Mutating a minibinder against flavodoxin

The target is flavodoxin from Pelotomaculum.

Target sequence: MKVLLTYSSRTGNTEKVAKAIQEVVPADTAFSQISGAPPPEEFDMVVVGFWIDKGKPNQEALDYLSTLKNKKTAFFCTMGAHPDSPHGQKYIKEARTLFQENQLVGEFACQGKIDEKLIETFKAFPPGHPHALTEESMKRFEIASNHPDEADLDRARETFREIFQ

Starting binder sequence: MSLEELFEVPIESPEQEEELRKRLDWLKENYGNLSDEEAEKEAKNLIRQMRDSGDPRYGEKQLEESIKDMAEVLKKVKKFQ

Folding the sequences together gives this model.
């Protein structure tokens, strides 16, 4: 089975997960960012990685996914929200719909660290302002700042190891 | 426009005023060169990123109002003397 492992990554979160998955896919798997990926017609299976941007896969990944039809596929994504949260589950469900013209055989999601400028922008609002960071926001950002961590990467490896068994 | 109006909090000490000026300075450095149109686009980006992070204040019901409020803050920061 010829496999393409391809991804879009801006800050390195998705790339870390892609590299962990690369360790457990077939040895001759093509590994590339979307911008330099070989034609998907050359492959029996395509694994696509992206981050969640504005509630959906990032634009480069969206454009790429629109070209995939009648293909065996899997995805992995990184997001600021915890995947088990209501927001995280909504984003995963919506990402699945982008694979309806393909055979989706696996999926993985984990947190990635939040952009530091976003955090600093909202920190600039003083306590009492409607946009001030809450204690809950600070806890979420602290938790997310360590992700993807080794437990996330191990879960990604296990998910994809099972797909390729 | 005063610091109290911009940040919607009272100033009750010189130390608090100095802190708000540091916050303003940071915002001006990072957003002070935006046109009004760019400020609106950036406000949308900031609020949507907070929603994507799981912040319940920026759910779908509140999204447009929050974007509008943030855009007004960014436009005011640009004009602040």
């Amino acid at each position: 089975m010829k496999v393409l492992l391809t991804y879009s990554s801006r800050t390195g979160n998705t790339e870390k997960v892609a590299k962990a998955i690369q360790e457990v896919v077939p040895a001759d798997t093509a590994f590339s960012q979307i911008s330099g990926a070989p034609p998907p017609e050359e492959f029996d299976m395509v694994v696509v990685g992206f981050w969640i941007d504005k509630g959906k896969p990032n634009q480069e990944a969206l454009d790429y996914l629109s070209t995939l039809k009648n293909k065996k596929t899997a995805f992995f994504c990184t997001m600021g929200a915890h995947p088990d949260s209501p927001h995280g589950q909504k984003y995963i469900k919506e990402a699945r719909t982008l694979f309806q013209e393909n055979q989706l055989v696996g999926e993985f999601a984990c947190q990635g660290k939040i952009d530091e400028k976003l955090i600093e922008t909202f920190k600039a609002f003083p306590p009492g302002h409607p946009h001030a960071l809450t204690e809950e926001s600070m806890k979420r950002f602290e938790i997310a700042s360590n992700h993807p961590d080794e437990a996330d990467l191990d879960r990604a490896r296990e998910t994809f190891r099972e797909i390729f068994q | 426009m005063s610091l109290e109006e911009l940040f919607e909090v009272p100033i009750e000490s010189p130390e608090q005023e100095e802190e708000l000026r540091k916050r303003l300075d940071w915002l001006k450095e990072n957003y002070g060169n935006l046109s009004d149109e760019e400020a609106e686009k950036e406000a949308k980006n900031l609020i949507r990123q907070m929603r994507d992070s799981g912040d319940p204040r920026y759910g779908e019901k509140q999204l447009e109002e929050s974007i509008k409020d943030m855009a007004e803050v960014l436009k005011k920061v640009k004009k602040f003397q």

All structures and binding effects described here are predicted by computation rather than measured.

Trial 1 makes N45→V + R57→I in the binder, and the pair is predicted to be harmless. N45 only grazes target K54, so valine has little to lose. R57, in a loop, hydrogen-bonds to the backbone of target P130 and A132, whereas isoleucine merely brushes target T134. A new hydrogen bond from binder S53 to target R140 may offset the loss. The starting sequence remains the working design.

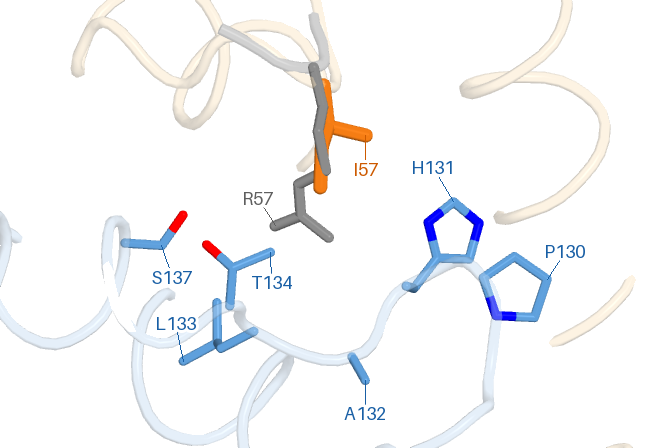
R57→I beside target P130, A132 and T134, with the old side chain gray, the new one orange and target residues blue. In every panel, a dashed line is a polar contact in that particular model; some don't hold up in repeat predictions, and the text doesn't count them.

Trial 2, F7→Y, is computed to be neutral. In the binder's first helix, F7 rests against target P126. Tyrosine also reaches target A124, F125 and H129 and hydrogen-bonds to the A124 backbone. Binder R23 loses its own bond to that backbone, so the change may amount to a trade. F7 stays.

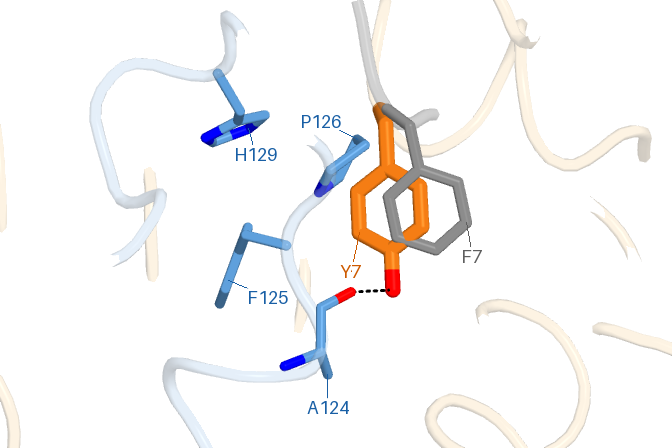
F7→Y with target A124, F125, P126 and H129.

In trial 3, V73→T is expected to leave affinity about the same. Threonine is close to valine in shape and keeps the contact from the binder's fourth helix to target F125. The site appears to tolerate a hydroxyl without benefiting from it, and the mutation is not kept.

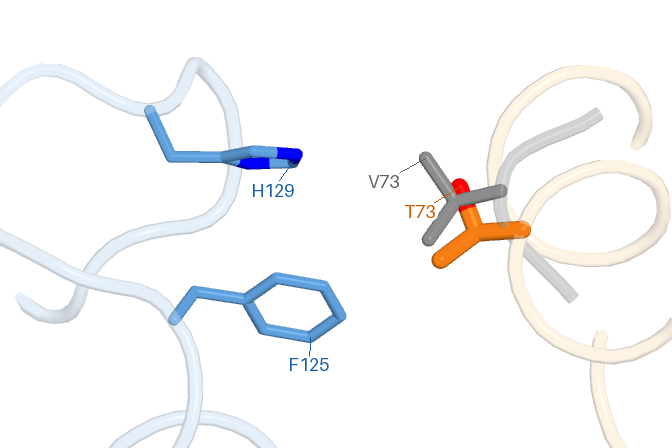
V73→T with target F125 and H129.

Trial 4 tests R51→F, which is predicted to be harmless. R51, in the binder's third helix, hydrogen-bonds to the backbone of target K54 and, through its own backbone, to target Y91. Phenylalanine loses both bonds and lies against K54 instead. That packing may compensate, but it offers no net gain, and R51 stays.

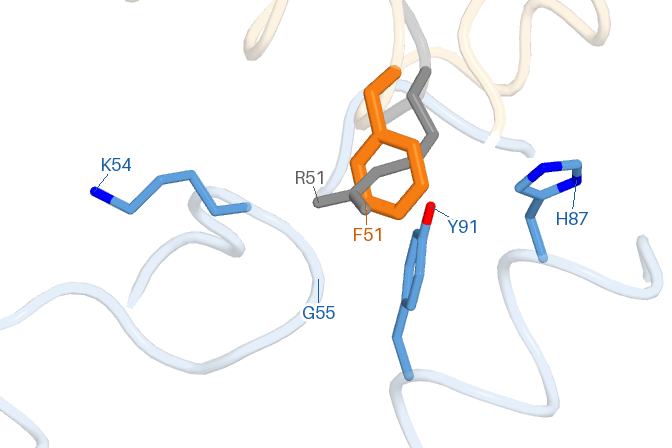
R51→F with target K54, G55, H87 and Y91.

Trial 5, L6→M, is computed to be neutral. This leucine in the binder's first helix only skims target H129, and methionine finds no lasting partner. The position seems too peripheral for an exchange of hydrophobic side chains to matter. The working design is unchanged.

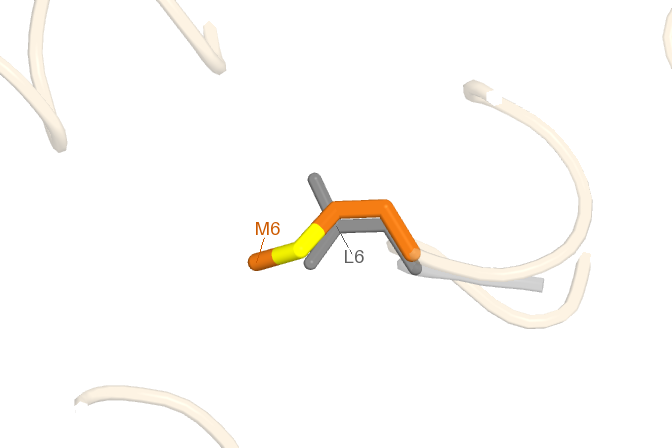
L6→M, with no target residue near enough to be drawn.

Trial 6 combines N30→G + Y58→L, with no appreciable change in predicted affinity. Glycine removes a contact between the binder's second helix and target K117. In the binder loop, Y58 sits against target F122 and H131 and hydrogen-bonds to the histidine, while leucine just grazes target H87. Binder P56 picks up target E136, but the contacts do not fully explain why the losses cost so little. Neither mutation is kept.

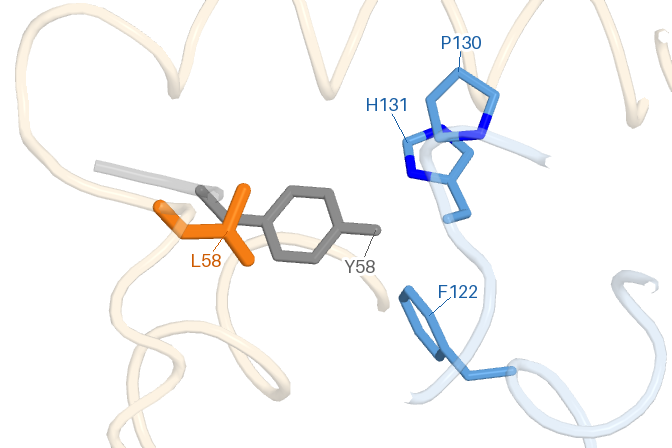
Y58→L with target F122, P130 and H131.

In trial 7, Y31→S + Y58→L is computed to be neutral. Binder Y31, in the second helix, touches target K117 and T121 and hydrogen-bonds to the threonine; the much shorter serine reaches neither. Leucine again gives up target F122 and H131. New contacts from binder S53 to target I114 and R140, and from binder P56 to target E136, may make up the difference. Both tyrosines stay, though neither looks essential in this background.

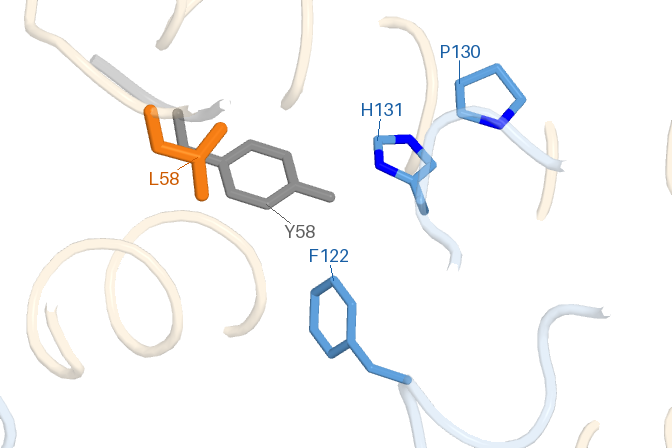
Y58→L near target F122, P130 and H131.

Trial 8, K44→D, is expected to enhance affinity. K44, in the binder's third helix, has no steady partner on the target, whereas aspartate forms a salt bridge with target K54. Binder S53 also gains a hydrogen bond to target R140. The likely reason for the gain is the charge reversal, which turns an unused positive side chain into a partner for a nearby lysine. D44 enters the working design.

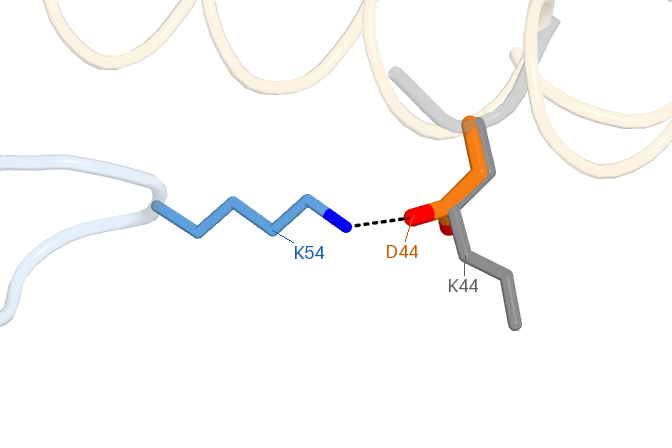
K44→D with target K54.

Trial 9 makes S53→M + V73→F, a pair computed to be favorable. At the end of the binder's third helix, S53 hydrogen-bonds to target R140. Methionine exchanges that bonding for packing among target G80, I114, R140 and F141, a largely nonpolar site suited to a long, flexible side chain. Binder F73 meets target F125 as valine does, now with an aromatic ring. Better hydrophobic burial is plausible at either site, but neither mutation is tested alone. Both are carried forward.

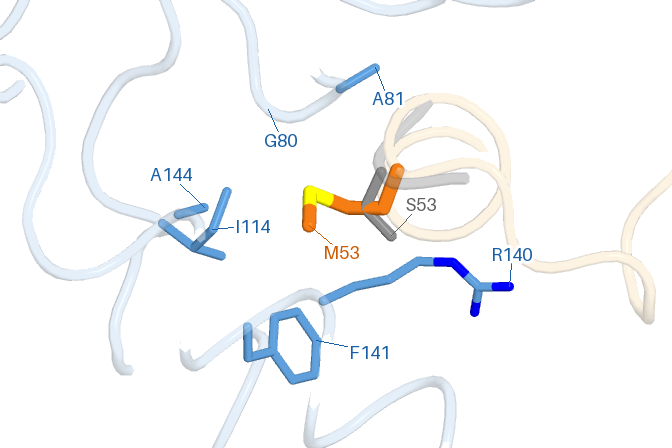
S53→M with target G80, I114, R140 and F141.

In trial 10, L46→V + Y58→L is predicted to be harmful. In the binder's third helix, L46 lies against target T121 and F122. The shorter valine touches L118 and F122, while binder M50 loses its contact with target L118. Leucine at binder position 58 has no steady target contact. The earlier tolerance of Y58→L casts suspicion on valine, which is also less suited to a helix, but the working design has changed since then and the cause is uncertain. Both mutations are dropped.

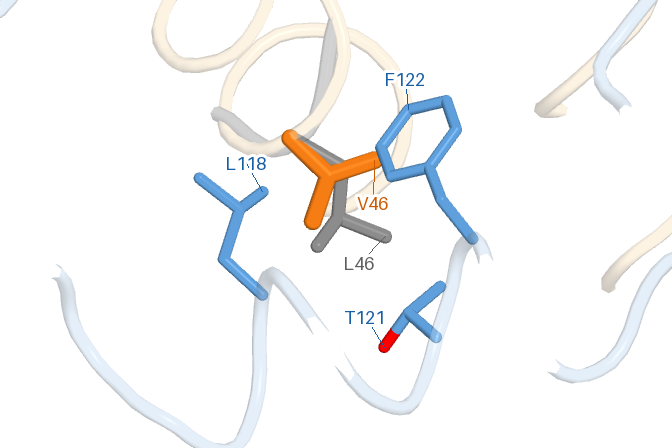
L46→V with target L118, T121 and F122.

Trial 11, L27→F, is computed to be unfavorable. L27, in the binder's second helix, touches target A124, and phenylalanine adds target F125. Neighboring binder residues gain contacts too, so the contacts do not explain the result. The ring may be awkward to fit in a space that suits leucine. L27 stays.

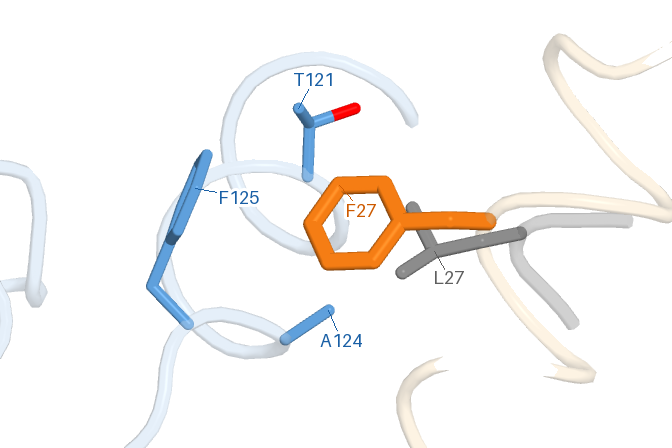
L27→F with target T121, A124 and F125.

Trial 12 tries L46→F + G54→A, which is expected to reduce affinity. Phenylalanine meets target K117, L118 and T121 but loses leucine's contact with F122. Along the same binder helix, I47, R48 and M50 lose target F122, K54 and L118 respectively, suggesting that the bulkier ring disturbs how the helix sits. Binder position 54 hardly meets the target before or after, though alanine could restrict a loop shape that glycine allows. The two effects cannot be separated, and neither mutation is kept.

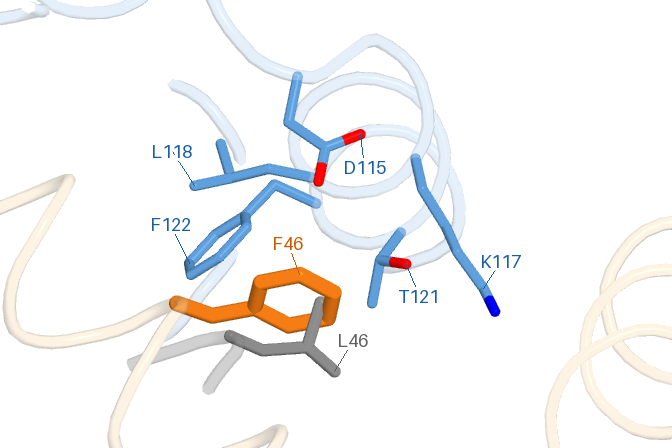
L46→F with target K117, L118, T121 and F122.

Trial 13, F7→W, is predicted to be harmless. Tryptophan keeps target P126 and spreads over target A124 and F125. As with tyrosine, wider coverage from the binder's first helix brings no computed advantage, so the working design retains F7.

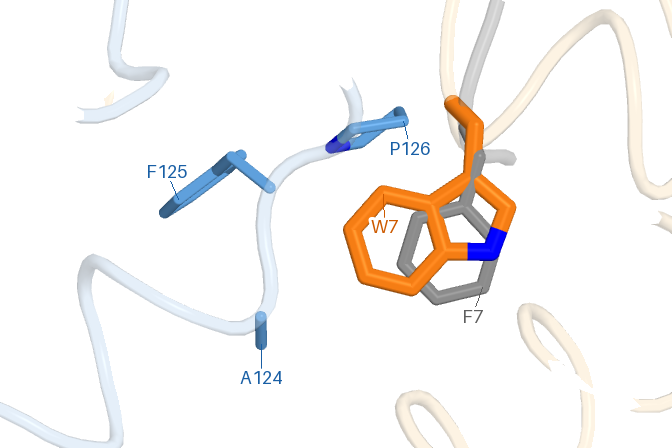
F7→W with target A124, F125 and P126.

In trial 14, R23→S + N30→L is computed to be unfavorable. From the binder's second helix, R23 hydrogen-bonds to the backbone of target K123, A124 and F125. A target helix ends here, and the exposed carbonyls at such an end suit arginine. Serine still touches A124 but makes none of these bonds. Leucine at binder position 30 only brushes target K117 and T121. Losing the arginine bonds is a plausible cause, although the leucine may contribute. The pair is discarded.

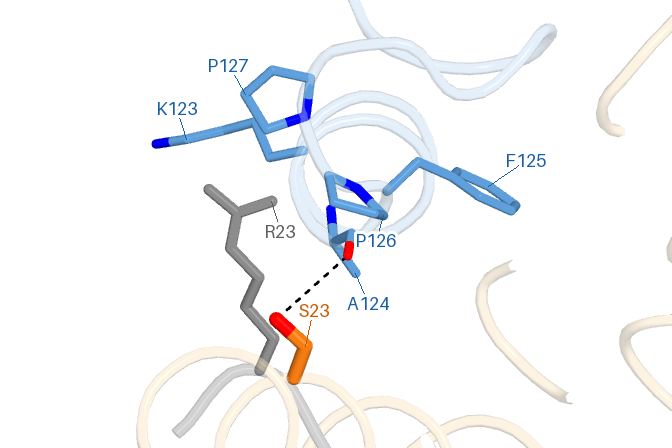
R23→S with target K123, A124, F125 and P126.

Trial 15 tests F7→L, and predicted affinity is about unchanged. Leucine keeps the contact with target P126. Together with the tyrosine and tryptophan results, this suggests that some hydrophobic surface against the proline is enough, with or without a ring. The mutation is not adopted.

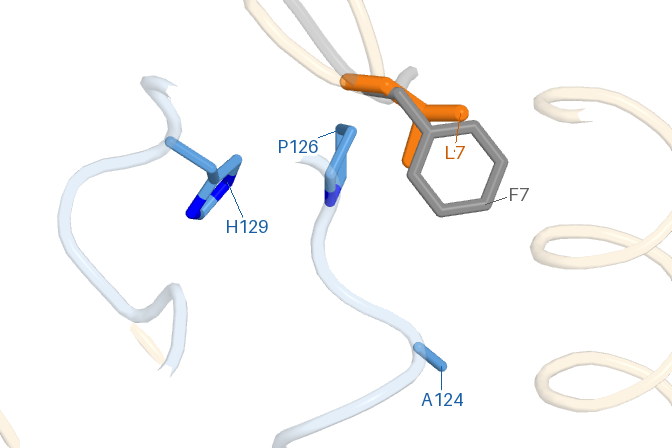
F7→L with target A124, P126 and H129.

Trial 16, N30→I, is predicted to be harmful. Both side chains lie against target K117, and binder E42 even gains a salt bridge with that lysine, so the contacts offer no clear explanation. Glycine at this position is tolerated in one pair, while leucine is part of an unfavorable pair, which hints that hydrophobic bulk is unwelcome here. N30 stays.

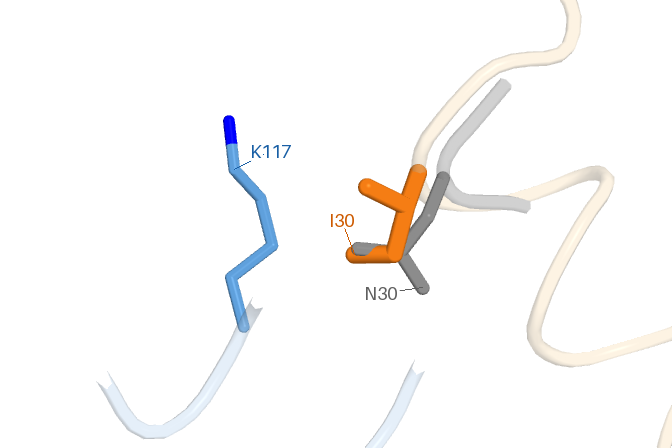
N30→I with target K117.

Trial 17, R48→H, is predicted to be helpful. Both residues sit against target K54 from the binder's third helix, so no new contact accounts for the gain. One inference is that a mostly neutral histidine preserves the packing while removing a positive charge beside the lysine. H48 joins the working design.

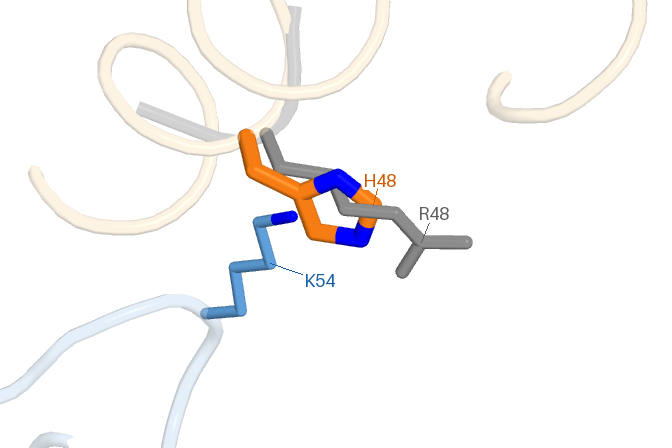
R48→H with target K54.

The best design overall carries K44→D + R48→H + S53→M + V73→F. It is computed to be far more favorable than the starting binder, and its interface is predicted with confidence.

Final binder sequence: MSLEELFEVPIESPEQEEELRKRLDWLKENYGNLSDEEAEKEADNLIHQMRDMGDPRYGEKQLEESIKDMAEFLKKVKKFQ

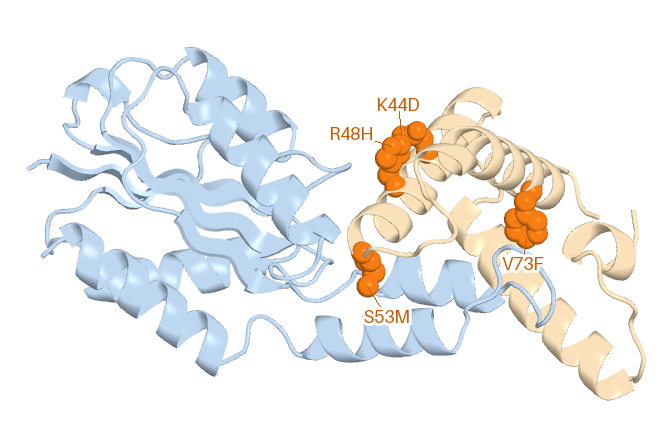
The final complex, with the target pale blue, the binder pale orange and side chains that differ from the start as orange spheres.

Against this flavodoxin, the predictions favor a binder whose third helix complements both the charge of target K54 and the nonpolar surface around target I114, L118, F122 and F141. For the lysine, that means an acidic residue at binder position 44 and histidine rather than arginine at 48, with binder D52 bonding to the adjacent target backbone. For the nonpolar surface, the best model uses binder L46, M50 and M53. Binder M70 and F73 cover target F125, although the benefit of M53 and F73 is predicted only as a pair.

On the binder's second helix, the predictions favor keeping R23 for its bonds to the target backbone, a moderately sized leucine at 27 and the polar N30. Binder position 7 accepts a range of hydrophobic side chains, while 6, 31, 45, 51, 57 and 58 tolerate the substitutions tried in the starting background. The changes to avoid are phenylalanine at 27, isoleucine at 30 and, on the weaker evidence of paired mutations, shortening R23 or making L46 smaller or larger. A bigger side chain that touches more of this target is not, for that reason alone, predicted to bind it better.